# Antibody replacements at the helical face of a clostridial glutaredoxin

An arginine on a helix of the target, a glutaredoxin domain-containing protein from Clostridia, is surrounded by the heavy-chain loops of the starting antibody Fv. All structures and outcomes here come from computation, and real binding may differ.

Target sequence: MIKIYSTSWCPACIKAKRFFDMKGWNYEEINVADKHEDREEVFKVSGQRTVPVVDVNGEIIVGFDKKAIEVAFNK

Starting Fv: VH: QVHLVQSGAEVKEPGSSVTVSCKASGGSFEYLIVSWVRQAPGQGLEWMGGIDVMLDETTSAQRFQGRVTFTADESTTTVYMDLSSLRSDDTAVYYCARGRFERPKKGGRVILVGLDSWGQGTLVTVSS VL: EIVMTQSPATLSLSSGERATLSCRASRSVGTALAWYQQKPGQAPRLLIYDASTRATGFSARFAGSGSGTEFTLTISSLQSEDSAIYYCQQVLPGLGGTFGQGTKVEIK

The predicted pose of the binder on its target:
């Protein structure tokens, strides 16, 4: 299960979602521009407010880090 | 719409290498995904591999592994295919083609479209 | 390493007839299947994607169907301009993938 906290205009978010698509990995997108509570959830899960934040089966990865995401996915 | 214009025909010796260029226009180069497909005379289409410019990632079909390299140059909006250790059965028309997918606006699954814009092809002849 | 198998190799029909082209995948591809039309001396042209969605610029006479391992392209009233070789392709998540060997459609 991949969850990504993102916005539609964030370059690193666009790359992350493209990466999931090119791997054929399903994900749930939480677009933080839509809801105030989603912005606070980013801080809760990651300790900081920037996007993207990627949750791979509970492992939190801040930013678009291909290697960290692949490692987490393959656990 | 993306337009792809390829470099001209080449005649090569066995054992040499060839570079085919594919200049893109009419879209954002950073978002480009390019596949390379070849077609030997009178034969079908053979996918060789490709490059995702945004992710700087390449994939090669198993039978070309170790012989083919794909690169991109943003300053000239051009992608390249380099094929090495040429032999006579590499004689073919080489196409570049843009890969596309669609992301539904209201969510839903990503749709893998395929190769929706093709270059004109580049004949590479490897002398026997 | 998926194998895409097309049949028949050649389909000779009269103008106005219905053409049915088959494509079989060696394992399931879901609906990630494209069809291409190639006329002599030209690059291939995307005809159908996602198994059944017709690309812009093709008549409603062209219809794709199927999912999993069995796919069909139908041309409902064959016209002279439909004479071409048709290829199916499994579309991998990276947007490339293996082609079938092609079916040549010709008008008697």
């Amino acid at each position: 299960m991949i969850k990504i906290y993102s916005t539609s205009w964030c370059p690193a978010c666009i790359k992350a979602k493209r990466f999931f698509d090119m791997k054929g990995w399903n994900y749930e997108e939480i677009n933080v521009a839509d809801k105030h509570e989603d912005r606070e959830e980013v801080f809760k899960v990651s300790g900081q407010r920037t996007v993207p934040v990627v949750d791979v089966n509970g492992e939190i990865i801040v930013g678009f880090d291909k290697k960290a995401i692949e490692v987490a996915f393959n656990k | 719409q993306v337009h792809l214009v390829q470099s001209g025909a080449e005649v090569k010796e066995p054992g040499s290498s060839v570079t085919v260029s594919c200049k893109a226009s009419g879209g954002s180069f950073e978002y480009l995904i390019v596949s390379w497909v070849r077609q030997a005379p009178g034969q079908g289409l053979e996918w060789m591999g490709g490059i995702d410019v945004m992710l700087d990632e390449t994939t090669s079909a198993q039978r070309f592994q170790g012989r083919v390299t794909f690169t991109a140059d943003e300053s000239t909006t051009t992608v390249y295919m380099d094929l090495s250790s040429l032999r006579s059965d590499d004689t073919a028309v080489y196409y570049c083609a843009r890969g596309r997918f669609e992301r539904p606006k209201k969510g839903g699954r990503v749709i893998l479209v395929g190769l929706d814009s093709w270059g004109q092809g580049t004949l590479v002849t490897v002398s026997s | 390493e998926i194998v895409m198998t097309q049949s028949p190799a050649t389909l000779s029909l009269s103008s106005g007839e219905r053409a049915t082209l088959s494509c079989r995948a060696s394992r399931s591809v879901g609906t990630a299947l494209a069809w291409y039309q190639q006329k002599p001396g030209q690059a291939p042209r995307l005809l159908i994607y996602d198994a059944s969605t017709r690309a812009t610029g093709f008549s409603a006479r062209f219809a794709g169907s199927g999912s999993g391992t069995e796919f069909t392209l139908t041309i409902s009233s064959l016209q002279s301009e439909d004479s071409a070789i048709y290829y199916c392709q499994q579309v991998l998540p990276g947007l490339g993938g293996t082609f079938g060997q092609g079916t040549k459609v010709e008008i008697k």

Numbering is sequential along each chain. Antibody residues are marked VH or VL, and unmarked residues belong to the target.

At the start, R18 forms a salt bridge with VH D52 and a hydrogen bond with the backbone of VH Y31. VH L55 lies among K15, R18, F19, M22 and F64. VH E57 pairs with K66, VH R103 pairs with D21 and hydrogen-bonds to Y27, and VL P93 rests against M22, K23 and G24. Each step modifies the running best and is compared with it.

## Step 1: VH E57L

VH E57L gives a predicted gain and becomes the running best. This CDR-H2 position trades its salt bridge with K66 for contact with F19, while K66 gains a hydrogen bond to the backbone of VH D56. Covering an aromatic ring with leucine is plausibly worth more than the charge pair, even though VH M54 loses I14 and VH F101 loses R18.

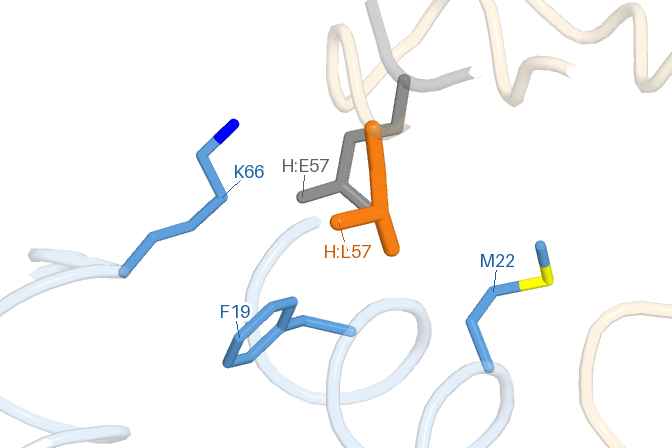
VH E57L with F19, M22 and K66, showing the old side chain in gray, the new one in orange and target residues in blue. In every panel, a dashed line is a polar contact in that particular model; the text goes by what most predictions agree on, which may be fewer bonds.

## Step 2: VH V110I, VL T31S/P93G

Together, VH V110I and VL T31S/P93G rank far worse. VH I110 makes fuller contact with D21, and VL 31 remains away from the target. In CDR-L3, VL G93 gives up proline's contact with G24 and only grazes M22. Glycine may loosen the loop, but its effect is not isolated.

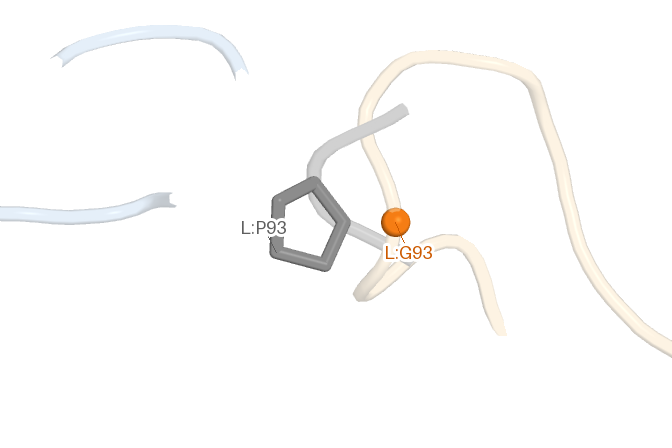
VL P93G, with the old binder laid onto the new pose and no target residue close enough to draw.

## Step 3: VH L112R

With VH L112R, predicted affinity falls. The CDR-H3 leucine has no lasting target contact, whereas arginine hydrogen-bonds to the backbone of D21. The bond from VH D56 to K66 disappears, but the contacts offer no clear explanation. An added hydrogen bond need not improve a design.

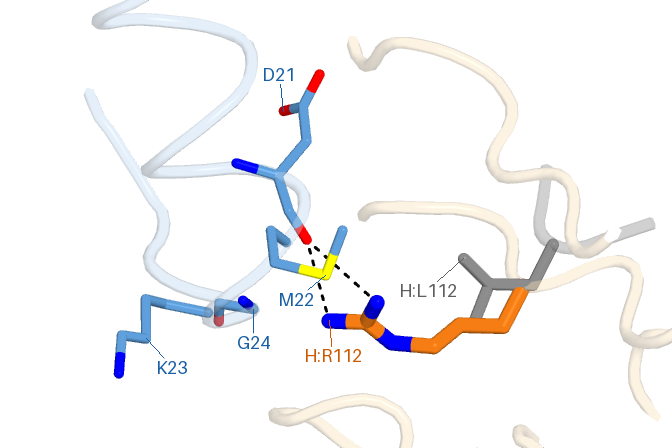
VH L112R with D21, M22, K23 and G24.

## Step 4: VH R103K

VH R103K produces a large predicted loss. The CDR-H3 arginine engages both D21 and Y27, and with lysine the model cannot place the antibody reliably. The charge is unchanged, so arginine's longer reach and multiple hydrogen-bond donors probably matter.

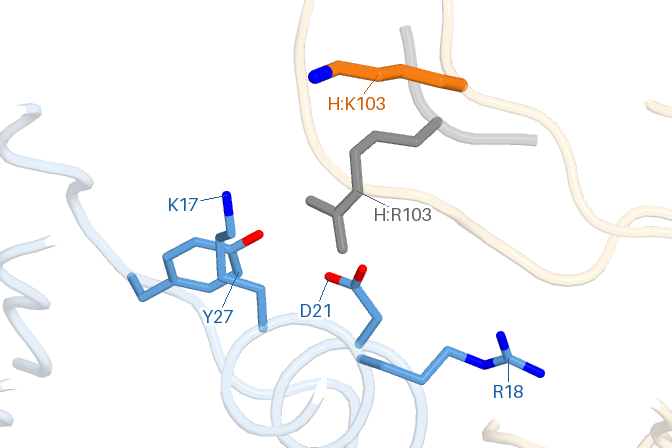
VH R103K with K17, R18, D21 and Y27.

## Step 5: VH L32M/L55Y, VL P93G

The calculation strongly disfavors VH L32M/L55Y with VL P93G. No dependable pose emerges. VH L32 only brushes R18, but VH L55 is closely surrounded, and tyrosine could crowd that space. Losing VL P93 may also contribute.

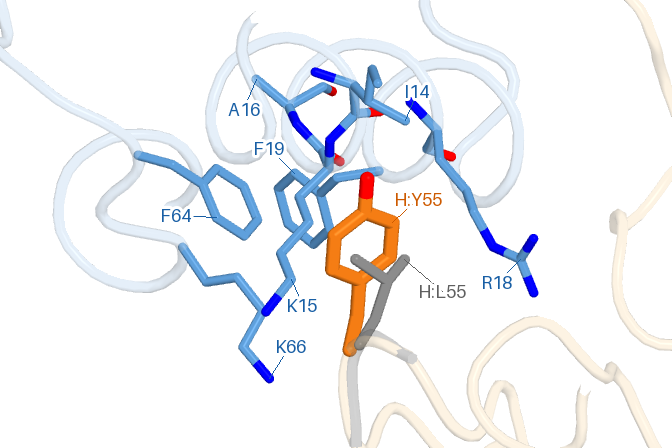
VH L55Y laid onto the earlier design's pose, with K15, R18, F19, F64 and K66.

## Step 6: VL P93I

VL P93I ranks worse. Isoleucine loses proline's contact with G24 and only skims M22. Elsewhere, VH L55 loses M22 and VH R103 loses Y27, while VL L95 gains M22 and VH V110 settles against D21. In this background, proline may help position the neighboring loops.

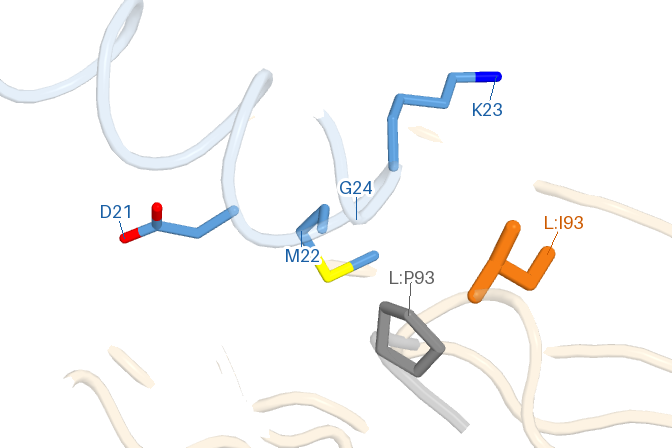
VL P93I with D21, M22, K23 and G24.

## Step 7: VH Y31Q/L55W, VL P93V

For VH Y31Q/L55W with VL P93V, predicted affinity falls sharply. The binding arrangement is too uncertain to interpret. VH Y31 bonds to R18 through its backbone, which glutamine could also do, so bulky tryptophan at VH 55 and the loss of VL P93 are likelier suspects.

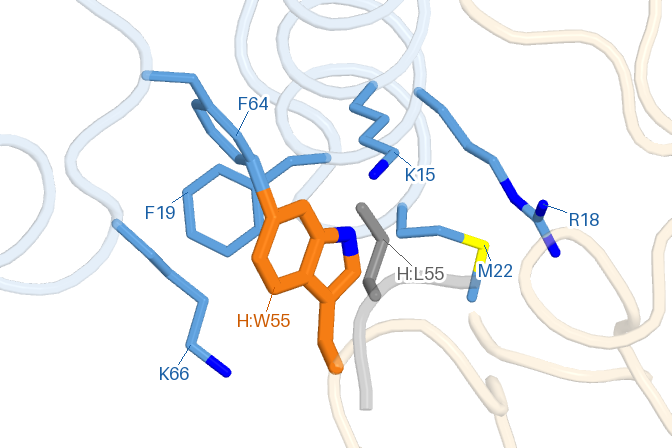
VH L55W with K15, R18, F19, M22, F64 and K66.

## Step 8: VH I33L/L55E/F101Y

VH I33L/L55E/F101Y is strongly disfavored by the calculation. The model finds no reliable placement. All three original residues touch M22, with VH I33 also against R18 and VH F101 against D21. Glutamate beside F19 and F64 may be costly despite nearby positive charges, though the replacements cannot be separated.

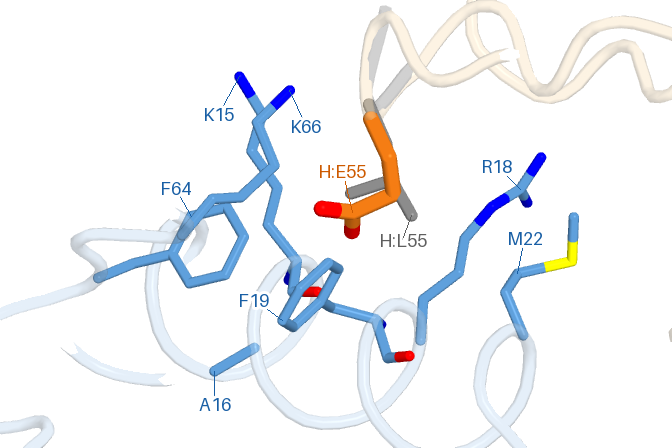
VH L55E laid onto the earlier design's pose, with K15, R18, F19, M22, F64 and K66.

## Step 9: VH E30D/D52E/R103N

VH E30D/D52E/R103N ranks far worse. The antibody adopts a different pose. VH 30 still grazes K15, and VH E52 keeps the R18 salt bridge but loses M22. VH N103 leaves D21 and Y27, touching S8 and I14 and hydrogen-bonding to K17 and the T7 backbone. Losing the D21 charge pair may release the original orientation.

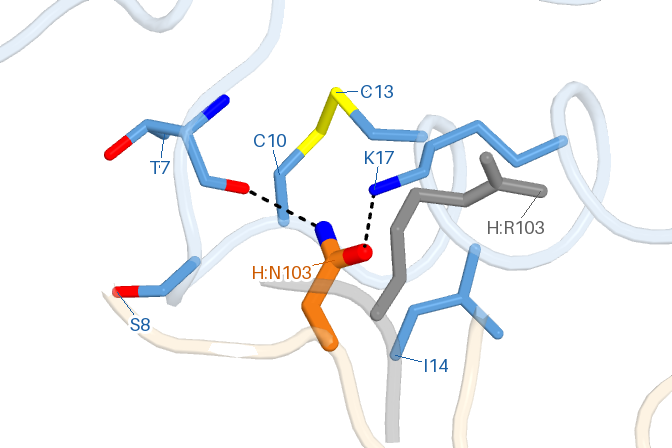
VH R103N with T7, S8, I14 and K17, the old binder laid onto the new pose.

## Step 10: VH L55F/F101Y/V110T

VH L55F/F101Y/V110T brings a large predicted loss. The complex cannot be modelled with confidence. Phenylalanine keeps VH 55 hydrophobic, but its ring may fit poorly. The other replacements add hydroxyl groups near D21, and their share is unknown.

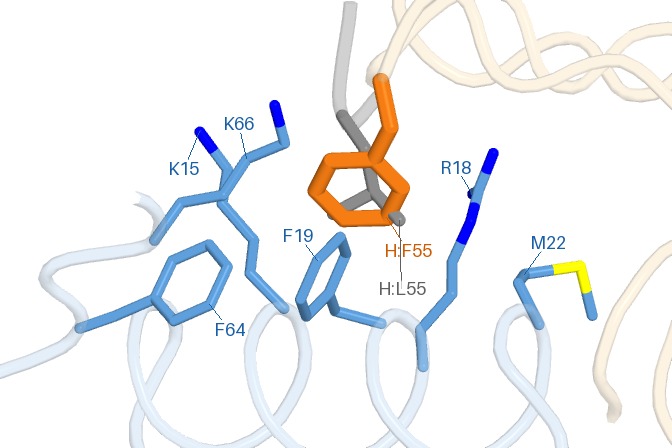
VH L55F with K15, R18, F19, M22, F64 and K66.

## Step 11: VH L57I/R103F, VL G94S

With VH L57I/R103F and VL G94S, predicted affinity falls steeply. VH I57 keeps F19 and adds M22, which VL S94 also contacts. However, VH F103 abandons D21 and Y27 for I14, and the pose shifts, pulling VH Y31 and VH I33 off R18. This again suggests that VH R103 helps orient the antibody.

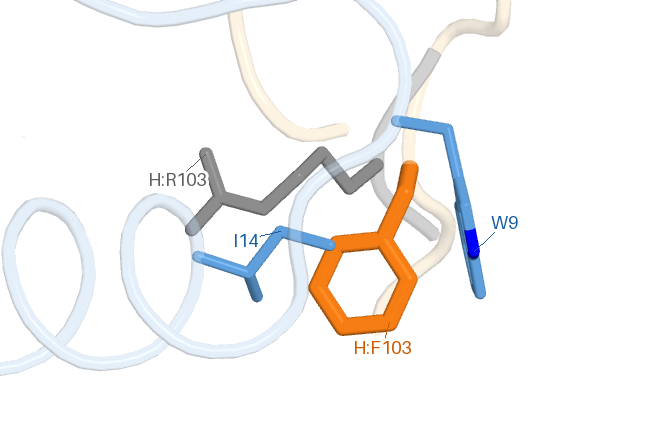
VH R103F with W9 and I14, the old binder laid onto the new pose.

## Step 12: VH L55F/E102Q, VL P93G

VH L55F/E102Q with VL P93G ranks far worse. No trustworthy pose results. VH E102 has no persistent target contact, so suspicion falls on the ring at VH 55 and the glycine at VL 93, both seen in earlier large losses.

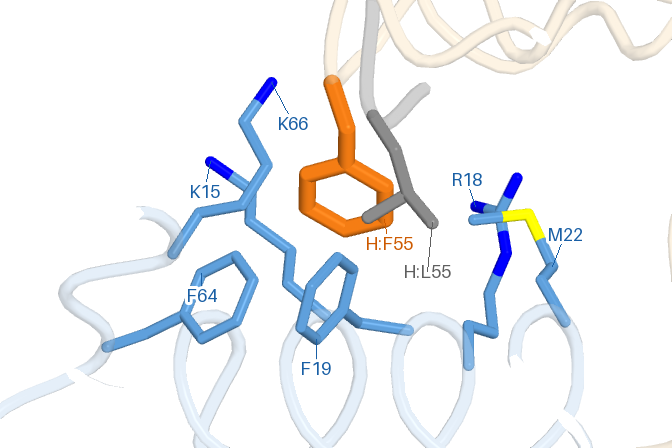
VH L55F with K15, R18, F19, M22, F64 and K66.

## Step 13: VL L95G

VL L95G leaves predicted affinity about unchanged and is not kept. Neither residue holds a contact with the target, so this CDR-L3 side chain appears dispensable. VL P93 moves from G24 to M22, and the VH D56 bond to K66 disappears without evident net cost.

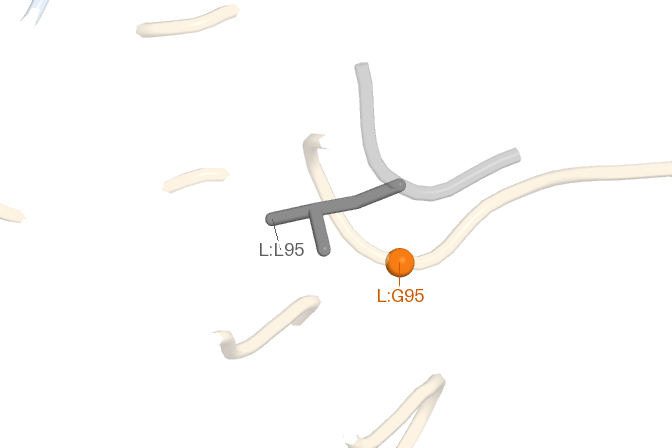
VL L95G, with no target residue close enough to draw.

## Step 14: VH L55I/L112R, VL L95G

VH L55I/L112R with VL L95G ranks better, and all three carry into the running best. VH I55 preserves leucine's contacts with K15, R18, F19, M22 and F64, and its backbone bond to K66. VH R112 and VL G95 stay clear of the target, while VL P93 shifts from G24 to M22.

Alone, VH L112R was disfavored and VL L95G neutral. Isoleucine's different branching is therefore a plausible source of the gain, but it is never tested alone.

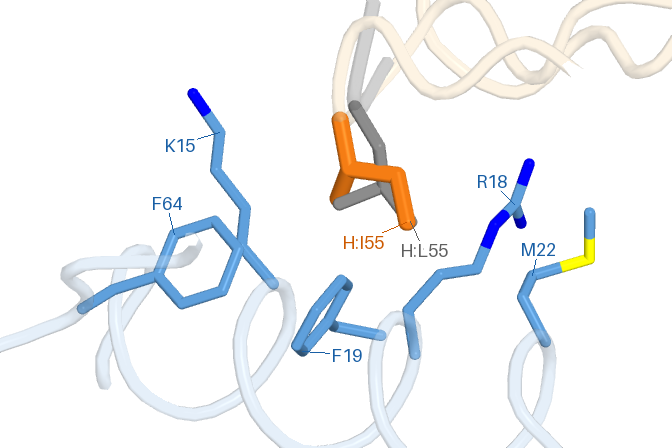
VH L55I with K15, R18, F19, M22 and F64.

## Step 15: VH Y31D/R103K, VL P93I

VH Y31D/R103K with VL P93I gives a predicted loss. VH D31 retains the backbone bond to R18, VH K103 retains the D21 salt bridge, and VL I93 touches M22 and K23 only lightly. Lysine can thus reach D21 in this background, though perhaps less effectively than arginine. The contacts do not single out a cause.

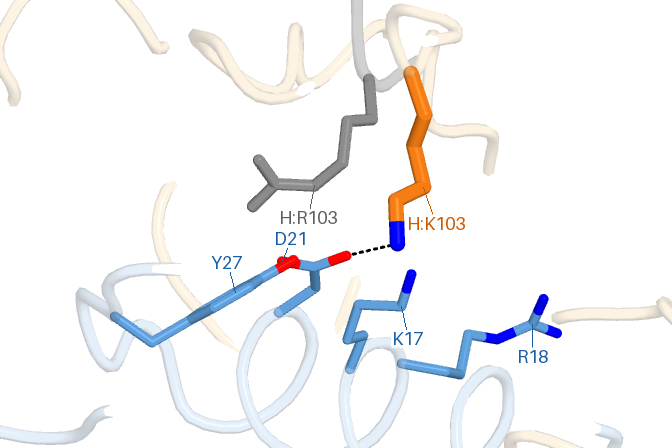
VH R103K with K17, R18, D21 and Y27.

## Step 16: VH G99F

VH G99F ranks about level and is not retained. Glycine makes no contact from this CDR-H3 position, and phenylalanine just reaches M22. VL G94 gains a backbone-to-backbone hydrogen bond with M22, and VH D52 fits closer against R18. VH I55 and VL P93 both lose M22, so the changes may cancel.

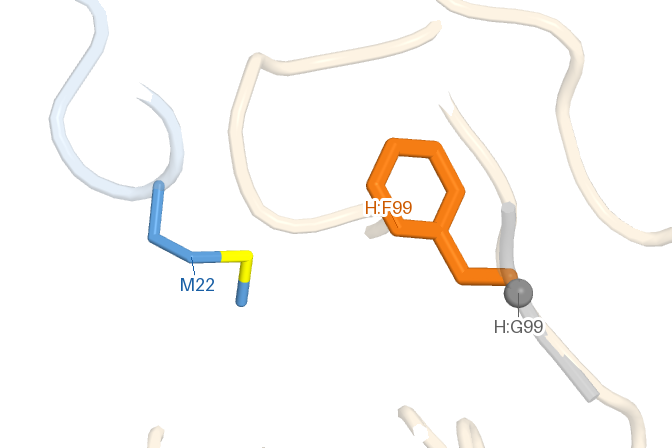
VH G99F with M22.

## Step 17: VH G99F/R112N, VL P93I

With VH G99F/R112N and VL P93I, predicted affinity rises, and all three are kept. Neither VH position holds a target contact before or after, and VL I93 merely brushes M22 and K23, where proline rested against M22. The new contacts lie in CDR-H2: VH D52 against R18, VH M54 against I14, and VH L57 against M22, which VH I55 releases.

The benefit may be indirect, through loop shape. VH G99F alone was neutral and VL P93I alone disfavored, so either VH R112N or the combination could be responsible.

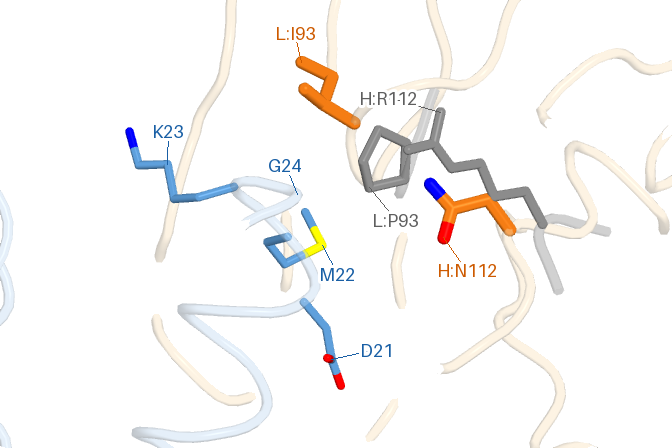
VL P93I and VH R112N with D21, M22, K23 and G24.

## The resulting design

The design from step 17 is the overall best. It carries VH L55I/E57L/G99F/L112N and VL P93I/L95G, ranks far better than the start, and has a confidently predicted interface.

Final sequence: VH: QVHLVQSGAEVKEPGSSVTVSCKASGGSFEYLIVSWVRQAPGQGLEWMGGIDVMIDLTTSAQRFQGRVTFTADESTTTVYMDLSSLRSDDTAVYYCARFRFERPKKGGRVINVGLDSWGQGTLVTVSS VL: EIVMTQSPATLSLSSGERATLSCRASRSVGTALAWYQQKPGQAPRLLIYDASTRATGFSARFAGSGSGTEFTLTISSLQSEDSAIYYCQQVLIGGGGTFGQGTKVEIK

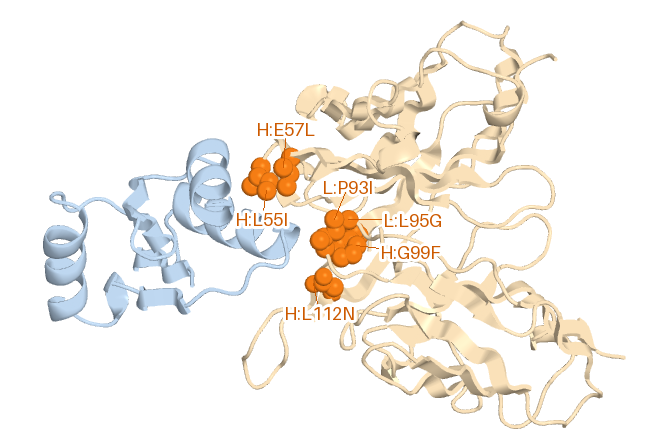
The final complex, with the target in pale blue, the binder in pale orange and side chains that differ from the start as orange spheres.

## What the predictions favor

The predictions favor aliphatic side chains over the patch formed by F19, M22 and F64: isoleucine or leucine at VH 55 and leucine at VH 57. K66 can be met by the backbone of VH 55 and VH 56 without a salt bridge. Every design with an aromatic residue or glutamate at VH 55 ranks far worse, although each carries other replacements.

Two charge pairs flank this patch, VH D52 with R18 and VH R103 with D21. Every design that replaces VH R103 ranks lower, even with lysine. The VH Y31 backbone, VH I33 and VH M54 complete the enclosure of R18, while VH F101 and VH V110 lie against D21.

The light chain contributes at the edge, through the VL G94 backbone bond to M22. VL 95 needs no side chain, isoleucine at VL 93 depends on its background, and glycine there appears only in large predicted losses. The calculation favors keeping the charge pairs and compact hydrophobic contacts while avoiding rings or charge at VH 55.